Designing a minibinder against a periplasmic heavy metal sensor

Our target was a periplasmic heavy metal sensor from a Balneolaceae bacterium.

Target sequence: MKRIAKTSLIVLLAALFSTQIFAQKRGNDDRRGDRNRPDRDRIQLLMNIPAEVRSDIHVSVFDEYLSLTDAQKKELIAVDQTFNTKMSEVRDEKVNRRKKGGMMKDLRDEHQQAIHKVLTKDQYSVYLEKREDIRYDIRQRLMAYSKEEG

Starting minibinder: MKFYTLEELLEMKLTGDEAQEMMDELIEEYGLEDLDDLELDRFMFLQVAYQNGELDAEDFAKEFVYFQEFVKEVVKNR

Modelled complex:
Amino acid sequence: MKRIAKTSLIVLLAALFSTQIFAQKRGNDDRRGDRNRPDRDRIQLLMNIPAEVRSDIHVSVFDEYLSLTDAQKKELIAVDQTFNTKMSEVRDEKVNRRKKGGMMKDLRDEHQQAIHKVLTKDQYSVYLEKREDIRYDIRQRLMAYSKEEG
Amino acid sequence: MKFYTLEELLEMKLTGDEAQEMMDELIEEYGLEDLDDLELDRFMFLQVAYQNGELDAEDFAKEFVYFQEFVKEVVKNR
């Protein structure tokens, strides 16, 4: 048995999100206009949520609405891991911002297509119908996680 | 290129694609395509989070305002 392997990559991707990037190091060369921006801090804590926690929340909410099989849960975790790994690679690419933005959009589209392929036709129909409710529940869990850790 | 207030951004109810287009327009207008800056990285990833439904429109609009402030600062300091 040697296929245990790859969970450590998810942790690395979470660290990449967390290193962006709150602009703490930027400094402010005009201190007259400088203000503490607490809403930026809250959103940074949300962005710093580890990728594996984000994926667990994503899959848990999908399961509540769509009744996922165990195989589908594993597939969605892998789909999320692929997206997060490729997005980290795009961040590190030395290309101009317009090209980088296009690469990020293409990965987003691929991610959505991969999610669609995991779901049955009936599950996907429910997903489309409940998409805003699913997104709202995911956001609420992400916000709750970030606030309790803050 | 117009910089928008928070109220104006909220009223626009931007989709993820529209928000990306507006970001791209600001980057092009002010010549930021080759800028290596963590604030620009941050906003690009916030836009991905918004497109994924992980940020609500109010939080994203606030971050868009901060991005606009960043663009103004870069231009001012050139």
């Amino acid at each position: 048995m040697k296929r245990i392997a790859k969970t450590s990559l998810i942790v690395l991707l979470a660290a990449l999100f967390s290193t962006q990037i709150f602009a703490q190091k930027r400094g402010n060369d005009d201190r007259r206009g400088d203000r503490n921006r607490p809403d930026r801090d809250r959103i940074q804590l949300l962005m710093n949520i580890p990728a594996e926690v984000r994926s667990d929340i994503h899959v848990s909410v999908f399961d509540e609405y769509l009744s996922l099989t165990d195989a589908q849960k594993k597939e969605l975790i892998a789909v999320d891991q692929t997206f997060n790994t490729k997005m980290s690679e795009v961040r590190d690419e030395k290309v101009n911002r317009r090209k980088k933005g296009g690469m990020m959009k293409d990965l987003r589209d691929e991610h959505q297509q991969a999610i669609h392929k995991v779901l049955t036709k009936d599950q996907y129909s429910v997903y489309l119908e409940k998409r805003e409710d699913i997104r709202y529940d995911i956001r609420q869990r992400l916000m709750a996680y970030s606030k309790e850790e803050g | 290129m117009k910089f928008y207030t928070l109220e104006e951004l909220l009223e626009m109810k931007l989709t993820g694609d529209e928000a990306q287009e507006m970001m791209d327009e600001l980057i092009e207008e002010y010549g930021l395509e080759d800028l290596d800056d963590l604030e620009l990285d941050r906003f690009m990833f916030l836009q991905v989070a918004y497109q994924n439904g992980e940020l609500d429109a109010e939080d994203f609009a606030k971050e868009f305002v901060y991005f606009q402030e960043f663009v103004k600062e870069v231009v001012k300091n050139r």

All structures and effects on binding here were computed, and none was tested by experiment.

We began with F45Y and G53D. Binder F45 rested against target M87, R91 and M104, while G53 hydrogen-bonded to target R139 through its backbone. The predicted call was reduced binding. D53 found salt bridges with target R131 and R135 and a hydrogen bond to Y127, but the binder shifted, Y45 left both methionines, and binder Q51 lost its backbone hydrogen bonds. Those losses may have outweighed the gains.

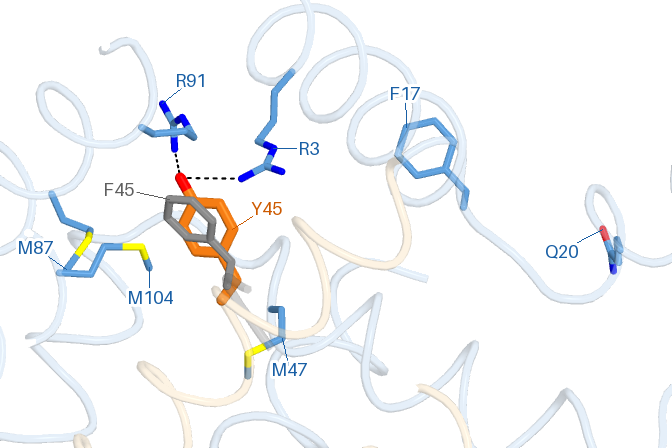
F45Y is shown with the old side chain gray, the new one orange, and target residues including M87, R91 and M104 blue. The close-ups each come from a single predicted structure, whose polar contacts are dashed; the text follows the consensus of the predictions, so the two can differ.

The next candidate paired G53D with Y66E. Binder Y66 lay along target R37, D39 and R40 and hydrogen-bonded to D39. Upon these mutations, the complex was predicted to form far less readily. D53 made the same contacts as before, while E66 had only a salt bridge to target R40. That was probably a poor trade for a broad aromatic ring.

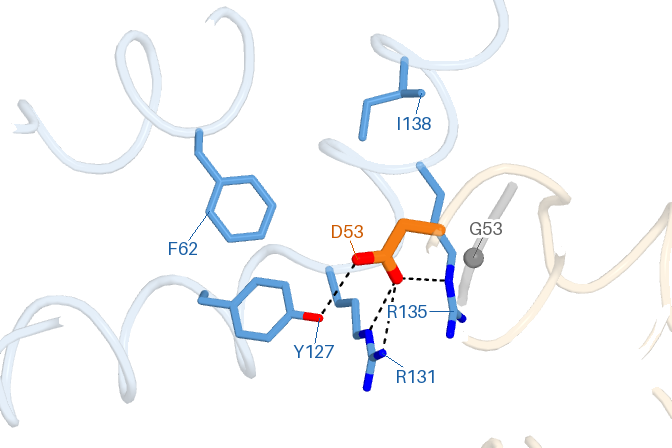
G53D is shown with target Y127, R131 and R135.

Then came L40Q and F45W. Binder L40 leaned on target R97, and F45 on M87, R91 and M104. Per the model, the pair probably impaired recognition. Q40 still met R97, but W45 lost M104. The larger ring may have fitted poorly, though the glutamine could also have contributed.

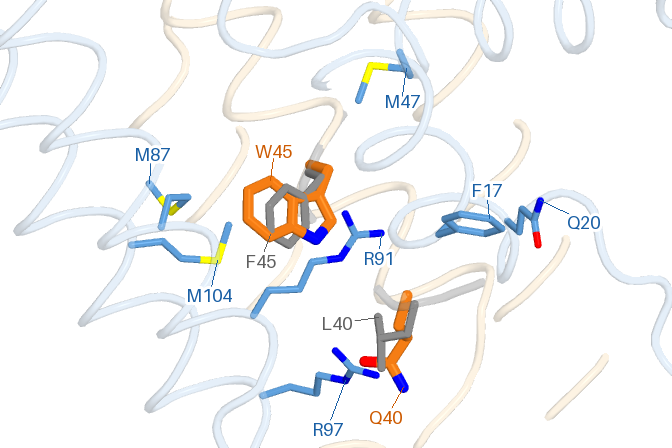
F45W and L40Q are shown with target M87, R91, R97 and M104.

We looked at D59R, E63D and F70Y together. Binder D59 and E63 formed salt bridges with target R42 and R40, respectively, and both touched I43; F70 had no steady contact. The prediction was much weaker binding. R59 put a positive charge beside target R42, the shorter D63 only grazed I43, and Y70 brushed target K25 in a shifted pose. Losing the acid–arginine pairs was the likely cost.

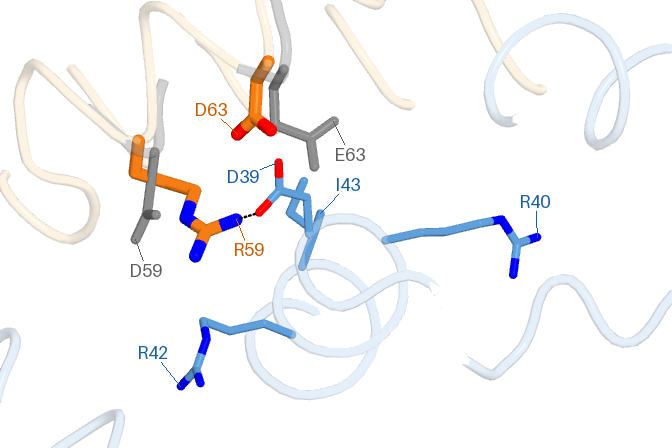
D59R and E63D are shown with target R40, R42 and I43.

Another candidate combined F45Y, L55W and E63K. Binder F45 sat by the target's M87 and M104, L55 and E63 touched target I43, and E63 paired with R40. With these mutations, the modeled complex formed far less readily. The binder could not be placed reliably, so there were no new contacts to read, although a lysine facing target R40 would plausibly be repelled.

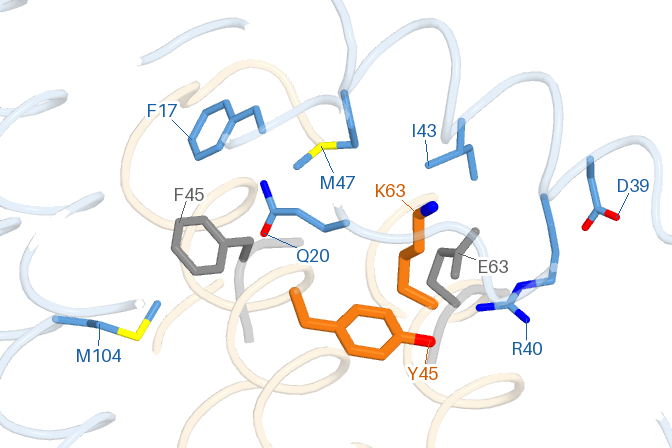
F45Y and E63K are laid onto the earlier design's pose, with target R40, I43 and M104.

Next were I27K and L38D. Binder I27 rested on target R97, and L38 had no steady partner. According to the model, recognition probably suffered. K27 hardly reached R97, D38 skimmed target Q24 and R26, and binder Q20 lost its hold on target G101 and K105. An arginine's hydrocarbon stem offers a nonpolar surface, which a positively charged lysine may have used less well than isoleucine.

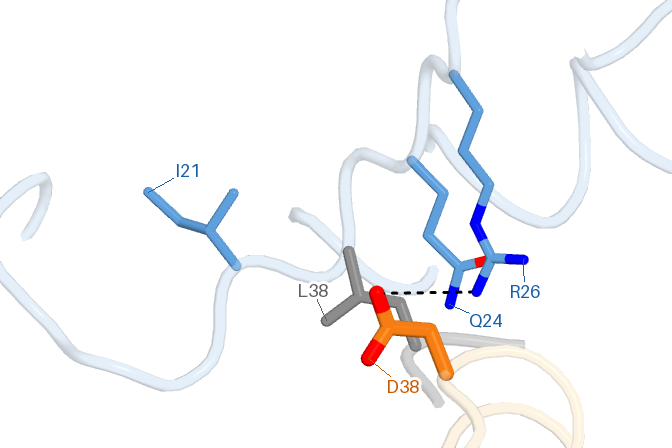
L38D is shown with target I21, Q24 and R26.

We turned to E39R, Q51K and K62L. Binder E39 paired with target R40, Q51 made backbone hydrogen bonds to target R108 and R135, and K62 grazed target D39. The predicted call was a large drop in binding. R39 had no steady partner, K51 kept the bond to R135 but merely leaned on R108, and L62 still grazed D39. Adding positive charge near these arginines probably hurt.

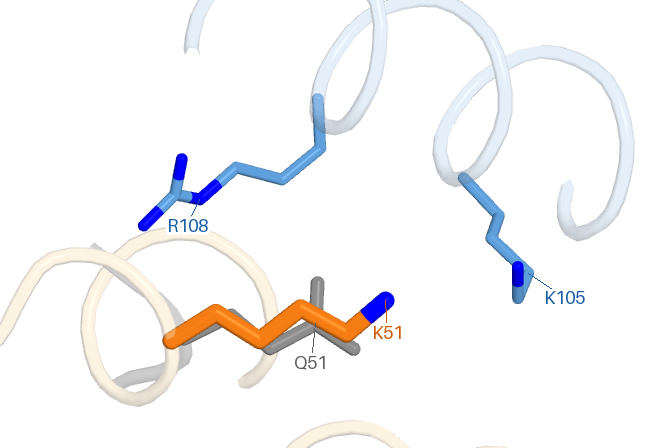
Q51K is shown with target K105 and R108.

The following candidate carried G16A, F45Y and G53D. Binder G16 had no steady contact, F45 met target M87, R91 and M104, and G53 bonded to target R139. Upon these mutations, the complex was predicted to form more readily, and this became the parent sequence. In a shifted pose, Y45 kept the phenylalanine's partners, D53 engaged target Y127, R131 and R135, and binder D17 paired with target K105 and R108.

Only G16A separated this from our first candidate, so alanine made the difference in this background. It scarcely touched target R108, but alanine favors a helix more than glycine does, and it may have steadied the binder's second helix.

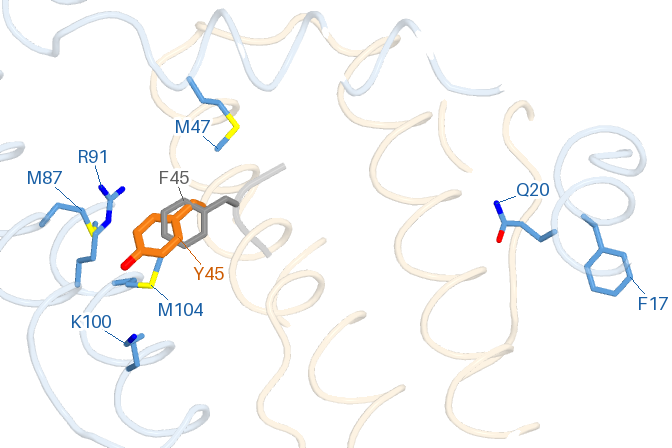
F45Y is shown with target M87, R91 and M104.

On that parent sequence we tried E39M, N52D and K72E. Binder E39 paired with target R40, N52 now hydrogen-bonded to target H111, and K72 had no steady contact. Per the model, recognition was probably badly impaired. No dependable pose emerged, leaving the cause open, though both candidates that removed E39 had fared poorly.

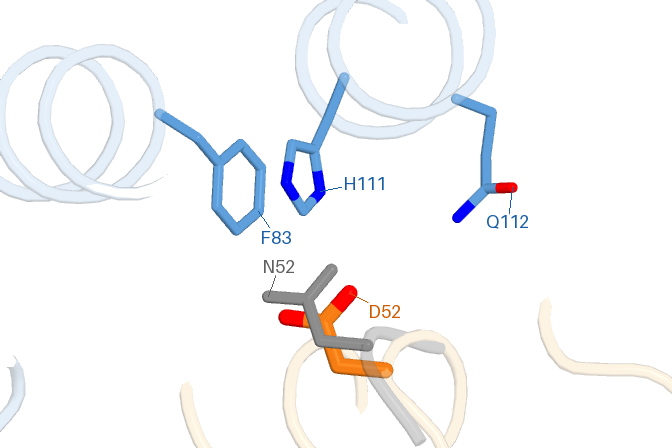
N52D is shown with target F83, H111 and Q112.

We then looked at D17L and E69K. Binder D17 bridged target K105 and R108, despite the like charge of nearby D109, while E69 grazed target R37. Predicted binding fell sharply. L17 only brushed K105, K69 had no steady contact, and the binder shifted, with its Q51 losing hydrogen bonds to target R108. Leucine could not replace the aspartate's charge pairing, which probably mattered.

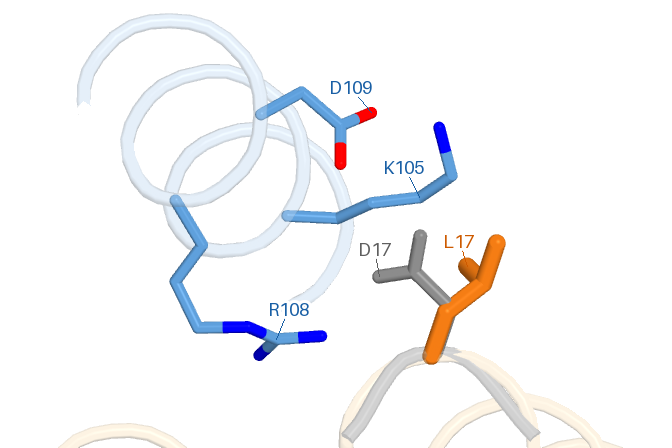
D17L is shown with target K105, R108 and D109.

Next came E8Q and L46V. Binder E8 had no steady contact, and L46 touched target M47. With both mutations, the complex was expected to form about as readily, so the parent sequence stayed. Q8 remained uninvolved and V46 still reached M47, suggesting that a smaller nonpolar side chain sufficed.

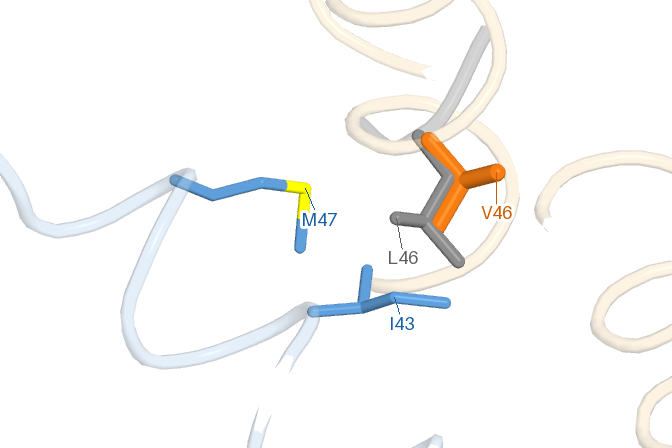
L46V is shown with target I43 and M47.

A related candidate carried E7Q and L46M, again replacing an uninvolved glutamate and the leucine against target M47. The model suggested that recognition was probably left intact, and we kept the parent sequence. Q7 made no steady contact, and M46 settled against target I43 instead. Either nonpolar neighbor apparently served.

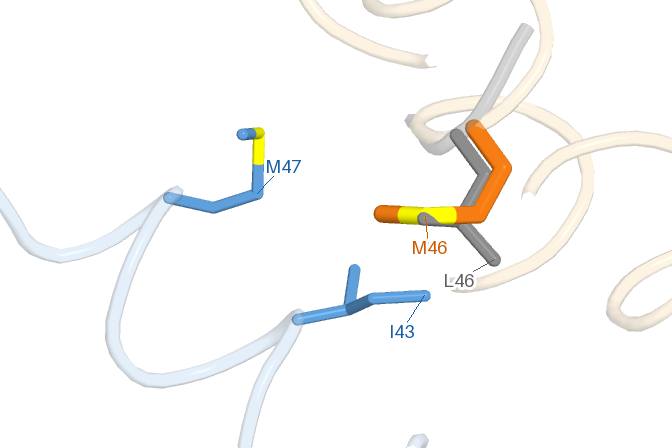
L46M is shown with target I43 and M47.

We moved to Q20N and E69V. Binder Q20 hydrogen-bonded to target R108 and the backbone of G101, while E69 lightly touched target R37. The call was for much weaker predicted binding. N20 only grazed R108, V69 had no steady partner, and the pose shifted, breaking the salt bridge from binder D17 to target K105. Asparagine, one carbon shorter, probably lacked the reach.

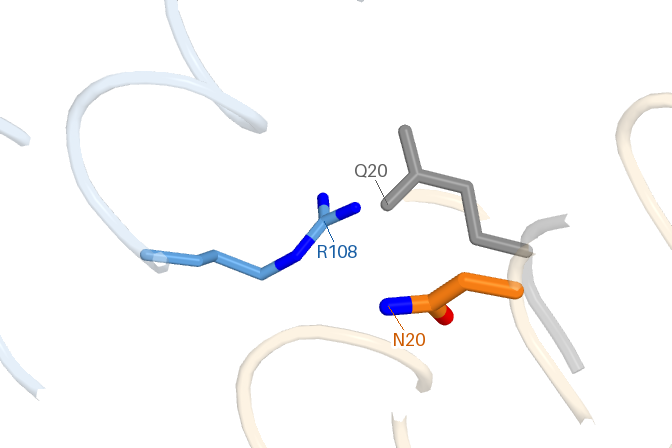
Q20N is shown with target R108, with the old binder laid onto the new pose.

Then we combined A16Y, D53Y and D59E. Binder A16 brushed target R108, D53 engaged target Y127, R131 and R135, and D59 touched target I43 and now paired with R139. Upon these mutations, the complex was predicted to form far less readily. The binder's placement was too uncertain to assign contacts. Losing the charge at 53 or crowding position 16 could each have been responsible.

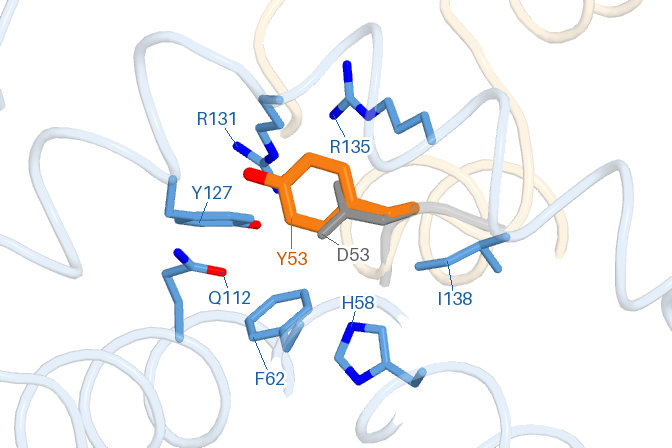
D53Y is laid onto the earlier design's pose, with target Y127, R131 and R135.

Another candidate brought A16P, Q20F and D37E. Binder A16 grazed target R108, Q20 bonded to target G101 and R108, and D37 had no steady contact. Per the model, these probably impaired recognition severely. P16 made a backbone hydrogen bond to R108 and E37 brushed target R97, while F20 lay against target G101 and K105 without glutamine's hydrogen bonds. That loss may have hurt, as may a proline within a helix.

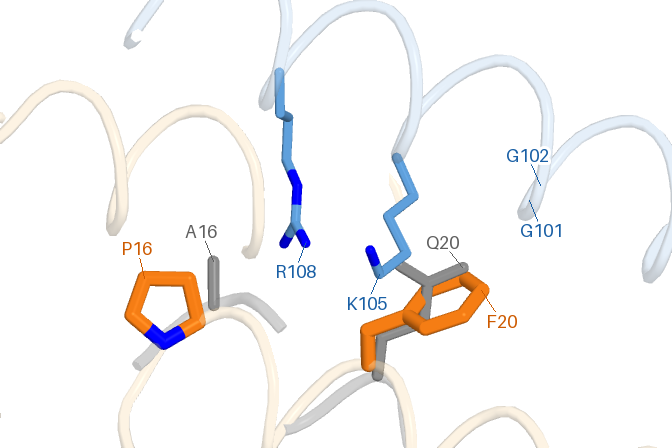
Q20F and A16P are shown with target G101, K105 and R108.

We looked next at M44Y, Y45V and E73R. Binder M44 touched target R97, K100 and M104, Y45 touched target M87, R91 and M104, and E73 had no steady partner. The predicted call was reduced binding. In a shifted pose, Y44 met target G101 and M104, V45 met target M47 and R91, and R73 stayed uninvolved. Valine was perhaps too small to span the patch the ring had covered.

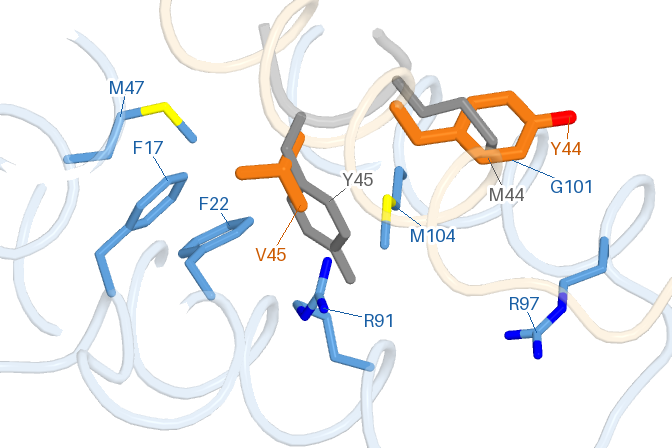
M44Y and Y45V are shown with target M47, R91, R97, G101 and M104.

Then came I27L and L46A. Binder I27 rested on target R97, and L46 on target M47. With this pair, the modeled complex formed more readily, giving us a new parent sequence. L27 kept R97, A46 met target I43, and the pose shifted, with binder E33 and D36 gaining hydrogen bonds to target R97. The small alanine may have let the binder settle differently, but neither mutation was tried alone.

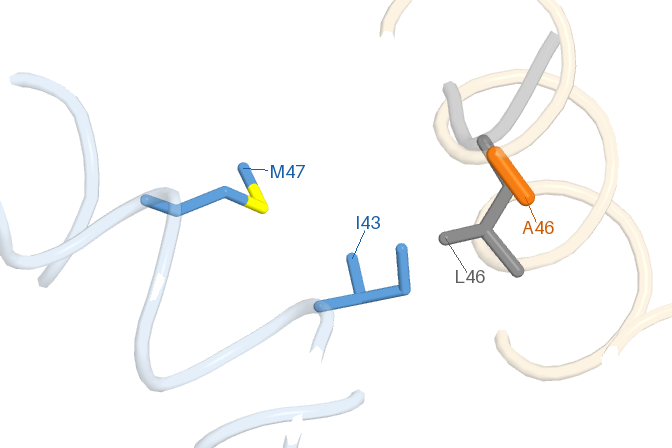
L46A is shown with target I43 and M47.

From there we tried D34N and D41E. Binder D34 formed a salt bridge with target R98, and D41 just reached target K100. By the model's estimate, recognition was probably unchanged, and the parent sequence stayed. Neither new residue held a steady contact, so those interactions seemed dispensable.

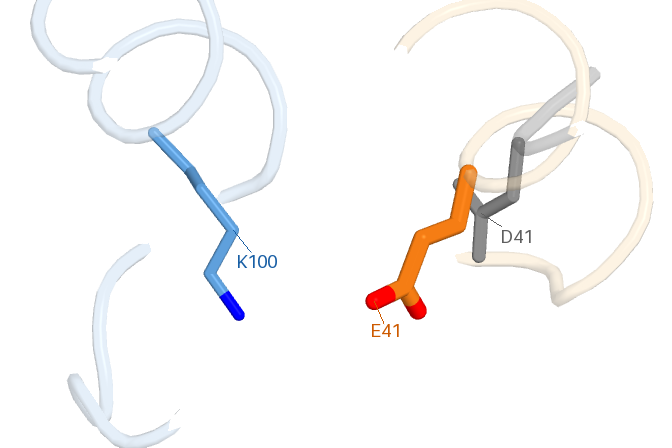
D41E is shown with target K100.

We also looked at L38I and L55E. Binder L38 touched target I21, and L55 lay against target R42 and I43. Predicted binding was about the same, so neither mutation was kept. I38 lost its contact, while E55 stayed against I43 and formed a salt bridge with target R42. That gain may have offset the lost nonpolar contact.

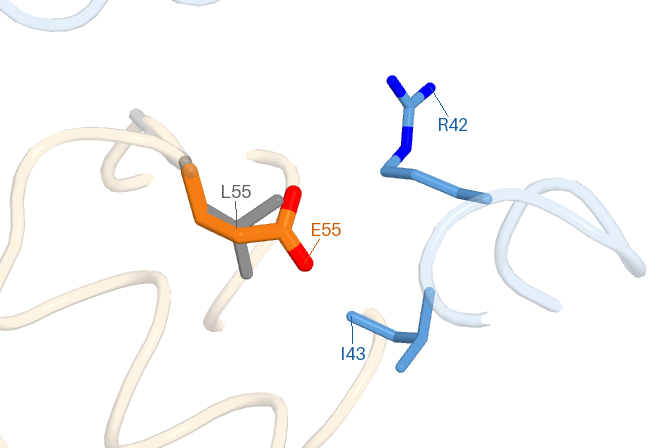
L55E is shown with target R42 and I43.

The best design overall therefore carried G16A, I27L, F45Y, L46A and G53D. It had a confidently modeled interface and was predicted to bind better than the starting minibinder.

Final sequence: MKFYTLEELLEMKLTADEAQEMMDELLEEYGLEDLDDLELDRFMYAQVAYQNDELDAEDFAKEFVYFQEFVKEVVKNR

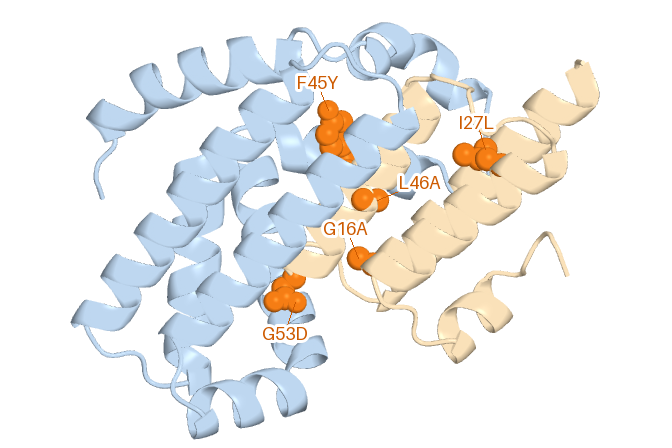
The final complex is shown with the target pale blue, the binder pale orange, and side chains that differ from the start as orange spheres.

So what did this target want? Mostly, the predictions favored acids facing its many basic residues: binder D17 against target K105 and R108, D53 against target R131 and R135, and D59 against target R42 and R139. D53 was part of an improvement only alongside alanine at 16. They also favored keeping binder E39 and E63, and the hydrogen bonds of Q20 and Q51 to target R108 and N52 to target H111.

For packing, the predictions favored binder L27 against target R97, M44 and Y45 against target M104, and Y66 against target R40. Position 46 accepted several nonpolar side chains, with alanine in the best design, and positions 7, 8, 34 and 41 tolerated conservative changes. The predictions argued against new lysines or arginines facing this positive surface, shortening or removing the amide at 20, tryptophan or valine at 45, and proline or tyrosine at 16. Because the mutations came in groups, most of these preferences remained inferences.